Antibody mutations against a Fusobacteriales glutaredoxin domain-containing protein

The target is a glutaredoxin domain-containing protein from Fusobacteriales: MPKVYGSMLCPDCIEAKEYFEKVNYKYEFVNITESMQNLKEFLALRDNRREFQEVKKFGYIGIPAILTDDNKIILGDEVLEVK

The starting antibody Fv, with VH and VL each numbered sequentially: VH: QVQLTESGPGLVAPSQSLSITCTVSGFSLADYYMHWVRQPPGKGLEWLVVILSDGRTKYNSALKSRLSISKDNSKSQVFLKMNSLQTDDTAMYYCARGPTMDYWGQGTTLTVSS VL: DIELTQSPATLSVTPGDSVSLSCRASQSIGIRFHWYQQKSHESPRLLIKYIDTLLSGIPSRFSGSGSGTDFTLSINSVETEDFGMYFCQQTKGRPHTFGGGTKLEIK

Predicted complex (target, then binder):
């Protein structure tokens, strides 16, 4: 099942969840502001994946982020392309 | 309450550069996409560029060589720059909050004329 | 670029009429399709996102439908405040193109 890293404090994450419901995209939500464990899981991903290079360059968190079952990272406006 | 306000030079000579500013309030630029869209007088809408909440930028490829977008989250400002202006760049320029452009500014008119 | 073709270009109606505005995409765009209203001397206003999701504050007489390449904005019982321009937009591909618009005017 794809994992979606995000926070309910993030308007982009709220909109992404609305989109996923609209298209019936199945996912596990990892709320990175709910626990230190979830935050650490996301940071491990963010620190090791090249897809986050621009995000880190500009000092942004990089959520919502999708880790697909086939180990791909989807960021930015591309999260609104999944189905 | 969400507000977006564009400000720019109004009148610019051909071959010069445009710099326009979108000032926002009621939300953080770190959390939203910001788009620029223009509308020539009496014509339709042309999407120009977006800066994503995480700072990545995506451009209309037809205009990419002349455009740049940046923002200053601490000042709540988004900046659009366009080089090598021509008379057909005359338009109303809008900023809009994304991804689905749910809020728009009032627009600022740019006239490119000698 | 993904082209959006709106029809008709102008639609003349009497208040109380029900109308449909058409938008056709040059290729399939999934659900990344939106409708805007623009009244004279005003900024565009998002009415409907993702084909059929009404924005808060938009009257229920507005509805959207369609799929694939063919999309429709419907207005049940047009009111005088509804006259103006209507633009469709796709956000599947870049540039995020708009249609040429349909003018809704009083007959």
């Amino acid at each position: 099942m794809p994992k979606v890293y995000g926070s309910m404090l993030c308007p982009d994450c709220i909109e992404a969840k609305e989109y996923f419901e609209k298209v019936n995209y199945k996912y596990e939500f990892v709320n990175i502001t709910e626990s230190m464990q979830n935050l650490k899981e996301f940071l491990a991903l963010r620190d090791n994946r090249r897809e986050f290079q621009e995000v880190k360059k500009f000092g942004y968190i990089g959520i919502p982020a999708i880790l697909t079952d086939d180990n791909k990272i989807i960021l930015g406006d591309e999260v609104l392309e999944v189905k | 309450q969400v507000q977006l306000t564009e400000s720019g030079p109004g009148l610019v000579a051909p071959s010069q550069s445009l710099s326009i500013t979108c000032t926002v309030s009621g939300f953080s630029l770190a959390d939203y996409y910001m788009h620029w869209v223009r509308q020539p007088p009496g014509k339709g809408l042309e999407w120009l560029v977006v800066i994503l909440s995480d700072g990545r930028t995506k451009y209309n490829s037809a205009l990419k060589s002349r455009l740049s977008i940046s923002k200053d989250n601490s000042k709540s400002q988004v900046f659009l720059k366009m080089n090598s202006l021509q008379t057909d760049d005359t338009a109303m320029y809008y900023c809009a909050r994304g991804p689905t452009m749910d809020y728009w500014g009032q627009g600022t008119t740019l006239t490119v004329s000698s | 670029d993904i082209e959006l073709t709106q029809s008709p270009a102008t639609l003349s109606v009497t208040p109380g009429d029900s109308v449909s505005l058409s938008c056709r995409a040059s290729q399939s765009i999934g659900i990344r399709f939106h409708w805007y209203q623009q009244k004279s001397h005003e900024s565009p206003r998002l009415l409907i996102k993702y084909i059929d999701t009404l924005l808060s504050g938009i009257p229920s007489r507005f509805s959207g439908s369609g799929s694939g390449t063919d999309f429709t904005l419907s207005i049940n019982s047009v009111e005088t405040e509804d006259f103006g321009m209507y633009f469709c937009q796709q956000t599947k591909g870049r540039p995020h193109t708009f249609g040429g618009g349909t003018k809704l005017e009083i007959k």

All structures and binding effects here are computed rather than measured.

What does VH P99I do in CDR-H3? It is computed to be highly favorable, and this design becomes the incumbent, the base for further mutations. Proline rests against target E15 and L80; isoleucine keeps both and also reaches target D12, probably filling the space better. Elsewhere, VH K58 gains a salt bridge to target D77 and VL Y50 engages target E15 and K22, while VL R32 loses its bridge to target E81.

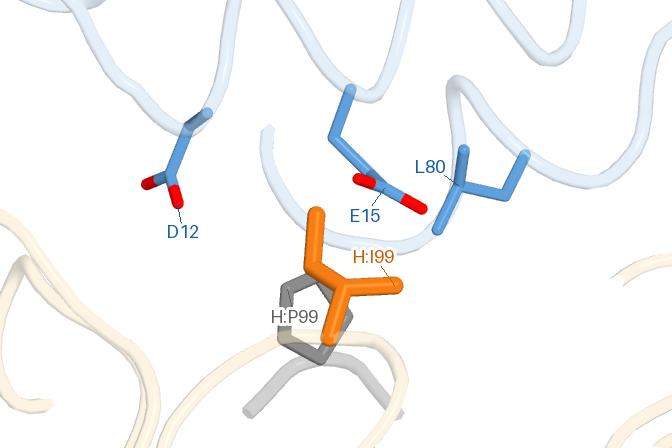
VH P99I, with the old side chain gray, the new one orange, and target D12, E15 and L80 blue. Here and below, any dashes link polar atoms that lie close in one sampled model; the text follows the consensus of the predictions, so the two can differ.

How does VL R32I fare in CDR-L1? The design is expected to be a much weaker binder than the incumbent. Arginine lies against target Y19 and L80, whereas isoleucine meets only Y19, apparently too short to span both. VL K49 and Y50 also lose their polar links to target E15.

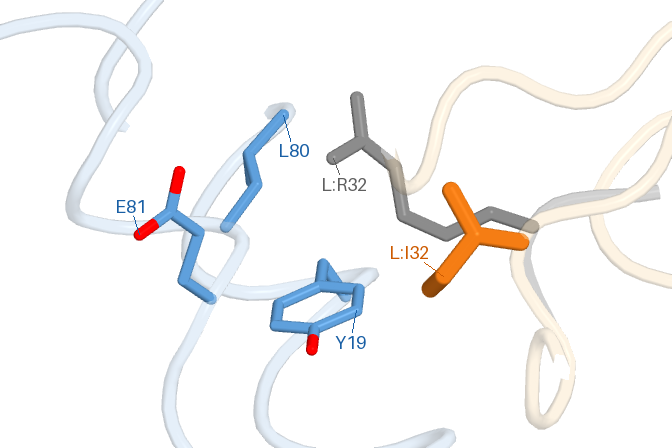
VL R32I beside target Y19, L80 and E81.

What if CDR-H2 takes both VH D54N and VH K58N? The pair is computed to be unfavorable. VH position 54 still touches target Y60, but at VH position 58 the salt bridge to target D77 becomes a hydrogen bond. Losing that charge attraction is a plausible cause, although the two mutations are not separated.

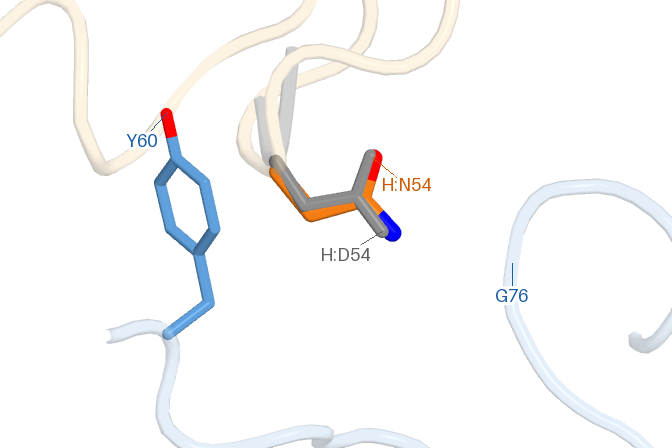
VH D54N near target Y60 and G76.

And VH T100R together with VL I31V? A much weaker binder is expected. VH T100 only grazes target E15, while arginine lies against it and pairs with target E18. The valine keeps isoleucine's contacts with target Y19, K22 and V23. However, VL K49 and Y50 lose their polar links to target E15, and VL T53 its hydrogen bond to target K22. The new salt bridge may cost more in disturbed neighbors than it returns.

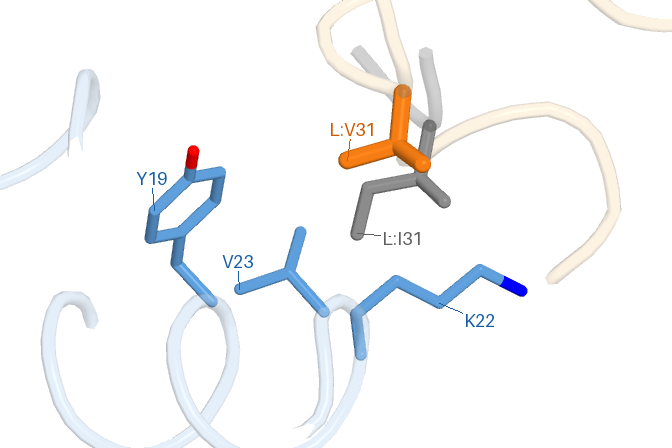
VL I31V with target Y19, K22 and V23.

What follows from VL Y50A and VL T53N in CDR-L2? They are computed to be strongly unfavorable. In the incumbent, the tyrosine covers target E15, Y19 and K22 and hydrogen-bonds to E15, while the threonine bonds to K22. Alanine could hardly replace that ring, but this design cannot be placed reliably on the target, so the explanation is tentative.

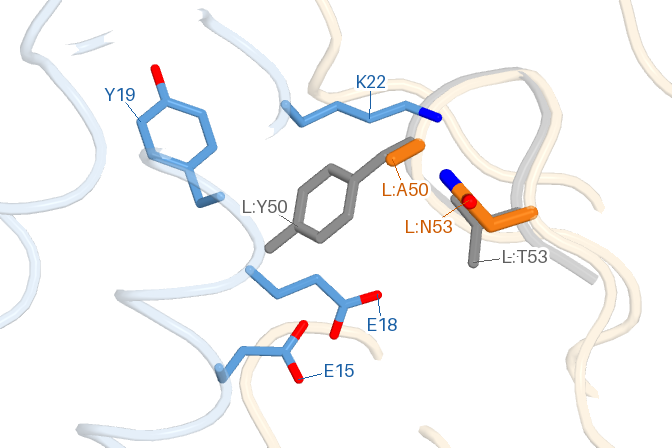
VL Y50A and T53N laid onto the earlier design's pose, with target E15, E18, Y19 and K22.

How do VH D31N and VH G55F compare with the incumbent? Together they are expected to give a much weaker binder. Asparagine preserves the contact with target P11, and phenylalanine settles against target Y60, which glycine hardly reaches. Yet salt bridges vanish between VH K58 and target D77 and between VL K49 and target E15. Replacing a flexible glycine might shift the loop and the fit, though either mutation could be responsible.

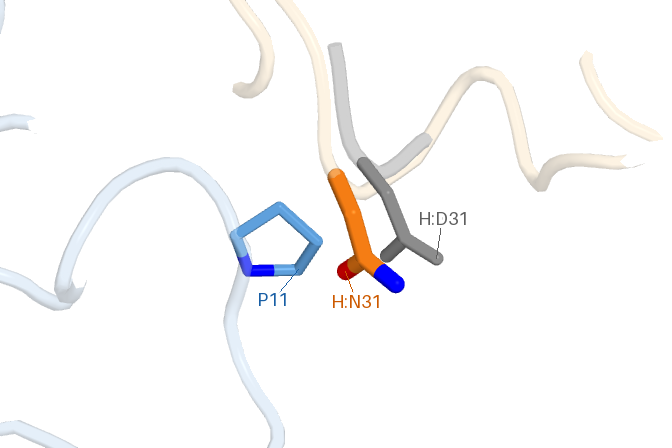
VH D31N next to target P11.

What about VL R32Y? It is computed to be roughly neutral, so the incumbent stays. Tyrosine still lies against target Y19, and it hydrogen-bonds to that residue and to the backbone of target L80. Target E15 trades its polar links to VL K49 and Y50 for hydrogen bonds with VH I99 and T100. This compensation, and a reach to both Y19 and L80, may explain why tyrosine is tolerated where isoleucine is not.

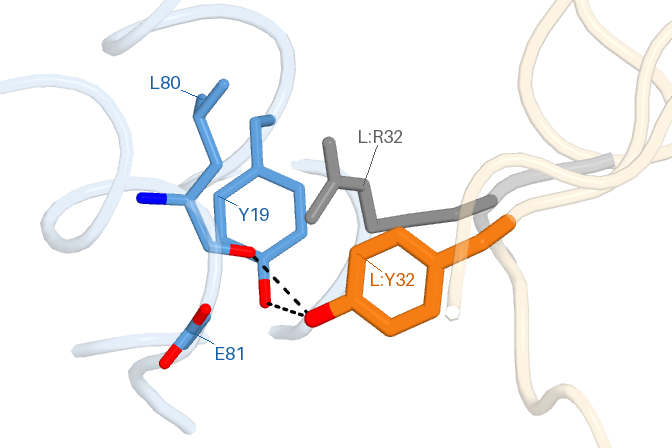
VL R32Y beside target Y19, L80 and E81.

What happens with VH L52N plus VH K58N? The combination is computed to be very unfavorable. Leucine packs against target D77 and lysine pairs with its charge; afterward, VH N52 merely brushes target G76 and D77, and VH N58 has no lasting partner. The design seems to lose both shape and charge complementarity at one spot.

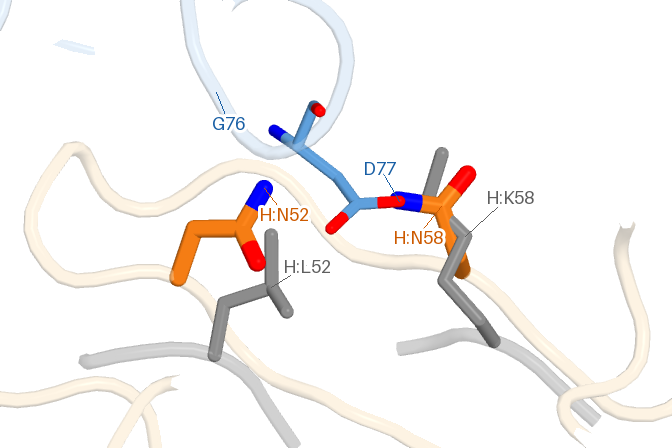
VH L52N and K58N with target G76 and D77.

Where do VH D31F and VL D52P lead? This design is expected to be a far weaker binder. The original aspartates touch target P11 and form a salt bridge with target K22, respectively. Proline cannot keep that bridge and may distort CDR-L2, but no dependable bound structure is available to show the effect of either mutation.

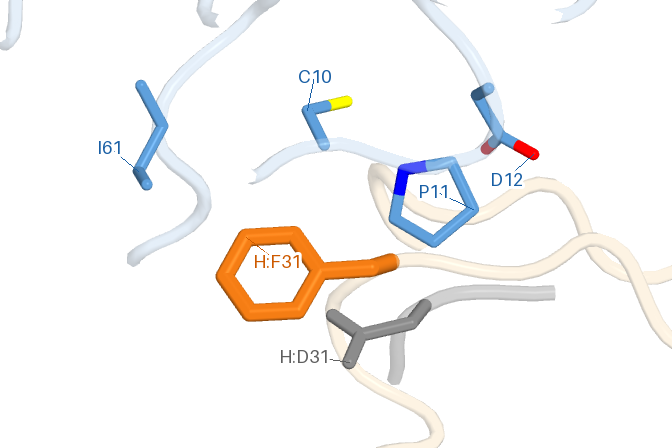
VH D31F near target C10, P11, D12 and I61.

How does VH S53T with VL R32F turn out? The computed effect is strongly unfavorable. Serine hydrogen-bonds to target D12, and arginine contacts target Y19 and L80. Threonine's extra methyl might crowd the first site, and phenylalanine lacks the hydroxyl that tyrosine offers at the second. Both ideas are conjecture, since the new binding geometry is uncertain.

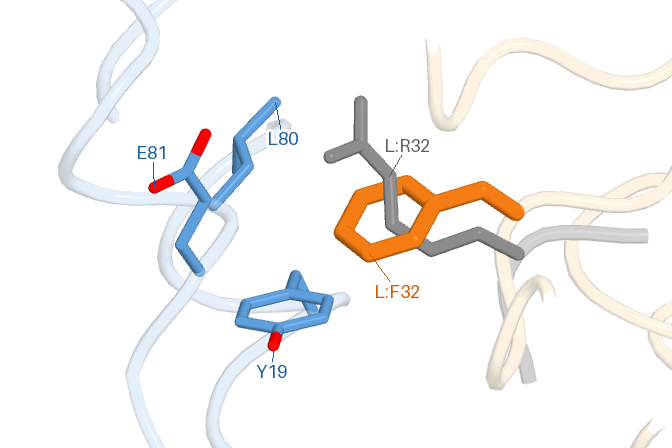
VL R32F beside target Y19, L80 and E81.

What does VH K58R do alone? It is expected to make a stronger binder and joins VH P99I in the incumbent. Arginine retains lysine's salt bridge to target D77 and also packs against that residue. Its broad, flat guanidinium group probably adds surface contact while supplying the same charge.

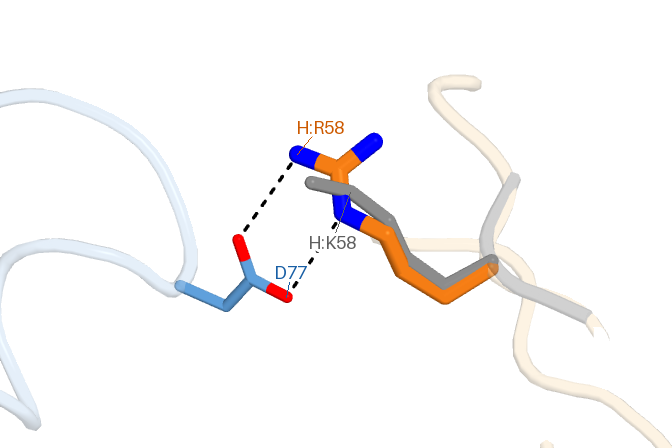
VH K58R facing target D77.

And VL D52Y? This single mutation is computed to be highly unfavorable. It replaces the acid that pairs with target K22 with a bulky, neutral ring. The resulting complex cannot be modelled with confidence, so lost charge and added bulk both remain possible causes.

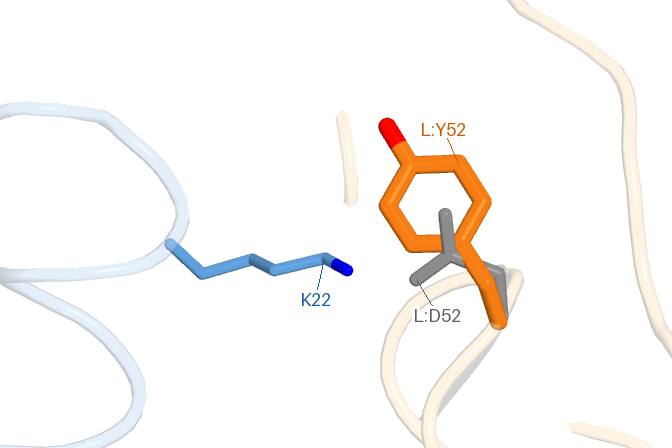
VL D52Y laid onto the earlier design's pose, with target K22.

What comes of combining VH S53R and VH R58I? A far weaker binder is expected. In place of serine's hydrogen bond, VH R53 forms a salt bridge with target D12 and bonds to target Y60 and the I63 backbone. But VH I58 lets go of target D77, as does VH L52, and VH I99 leaves target D12. VL R32 picks up target D77 while losing target Y19. These scattered losses appear to outweigh the gains.

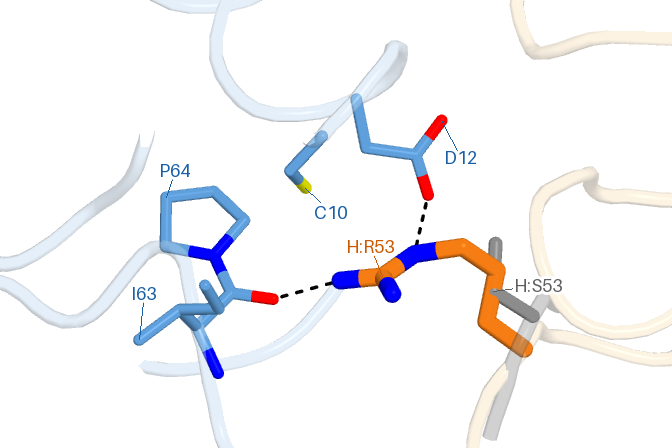
VH S53R among target C10, D12, I63 and P64.

How do VH D54M and VL G30V fare together? They are computed to be favorable, and both enter the incumbent. Methionine extends aspartate's contact with target Y60 to target V55, a largely nonpolar patch that plausibly suits an uncharged, flexible chain. Valine skims target V23 and K83, where glycine has no consistent contact, and VL Y50 gains packing with target E15. Neither mutation can be credited alone.

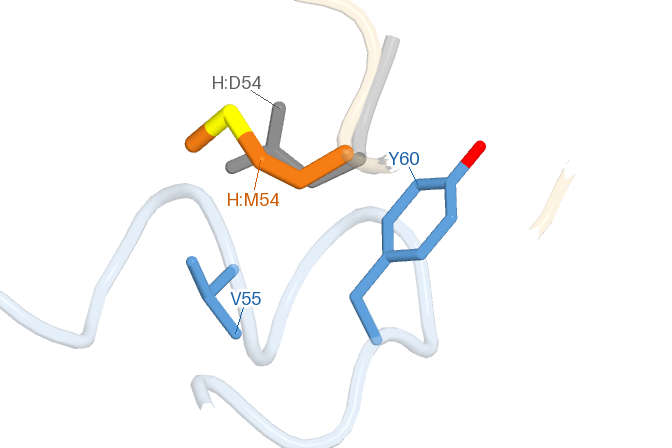
VH D54M with target V55 and Y60.

What about VH A30G alongside VL R94Y? Binding is expected to be about unchanged, and neither is kept. VH position 30 only brushes target Y60 either way. In CDR-L3, tyrosine replaces arginine's salt bridge to target D77 with a hydrogen bond and packing, seemingly an even exchange.

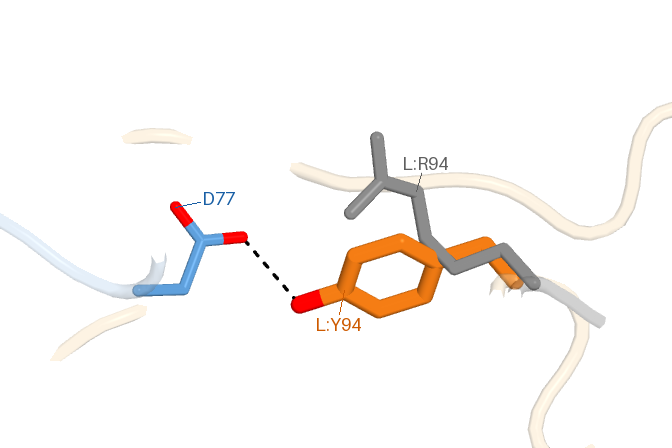
VL R94Y facing target D77.

What if CDR-H1 takes VH D31N and VH Y33E? The pair is computed to be unfavorable. Asparagine again keeps the contact with target P11. The tyrosine lies against target D12 and D77 and bonds to the D77 backbone, whereas glutamate gives this up and brings a negative charge near D12. VH L52 also loses target G76. Repulsion and the missing ring are the likeliest causes.

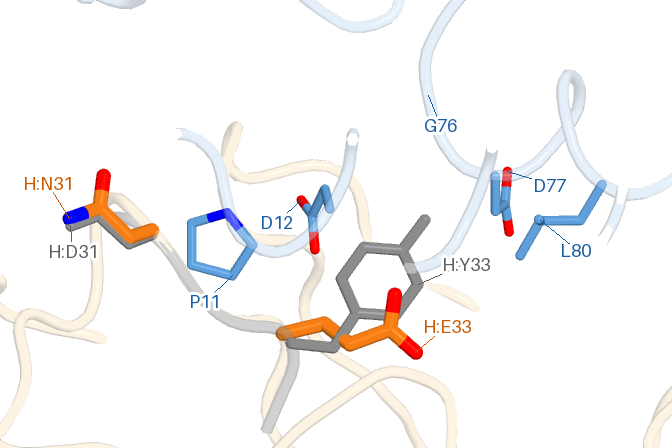
VH Y33E and D31N with target P11, D12, G76, D77 and L80.

Which design comes out best? The one carrying VH D54M, K58R and P99I with VL G30V is expected to be a much stronger binder than the start, and its interface is predicted with confidence.

Its sequence: VH: QVQLTESGPGLVAPSQSLSITCTVSGFSLADYYMHWVRQPPGKGLEWLVVILSMGRTRYNSALKSRLSISKDNSKSQVFLKMNSLQTDDTAMYYCARGITMDYWGQGTTLTVSS VL: DIELTQSPATLSVTPGDSVSLSCRASQSIVIRFHWYQQKSHESPRLLIKYIDTLLSGIPSRFSGSGSGTDFTLSINSVETEDFGMYFCQQTKGRPHTFGGGTKLEIK

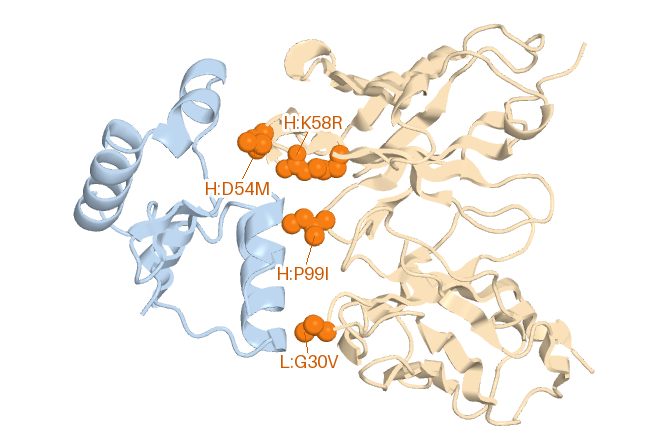
The final complex, with the target pale blue, the binder pale orange and side chains that differ from the start as orange spheres.

What, then, does this target want from a binder? On VH, the predictions favor isoleucine at 99 against target D12, E15 and L80, and arginine at 58, supported by Y33 and L52, around target D77. They also favor a hydrophobic side chain at VH 54 for target V55 and Y60, at least alongside VL V30, and keeping the small VH S53 by target D12.

On VL, they favor aromatic Y50 across target E15, Y19 and K22, an acid at 52 for target K22, and arginine or tyrosine at 32 to span target Y19 and L80. VL 94 appears to accept either of those two as well. The predictions argue against an acid near target D12, uncharged residues at VH 58, and bulky additions that gain local contacts while breaking established ones at target E15 or D77, though these cautions rest on paired mutations.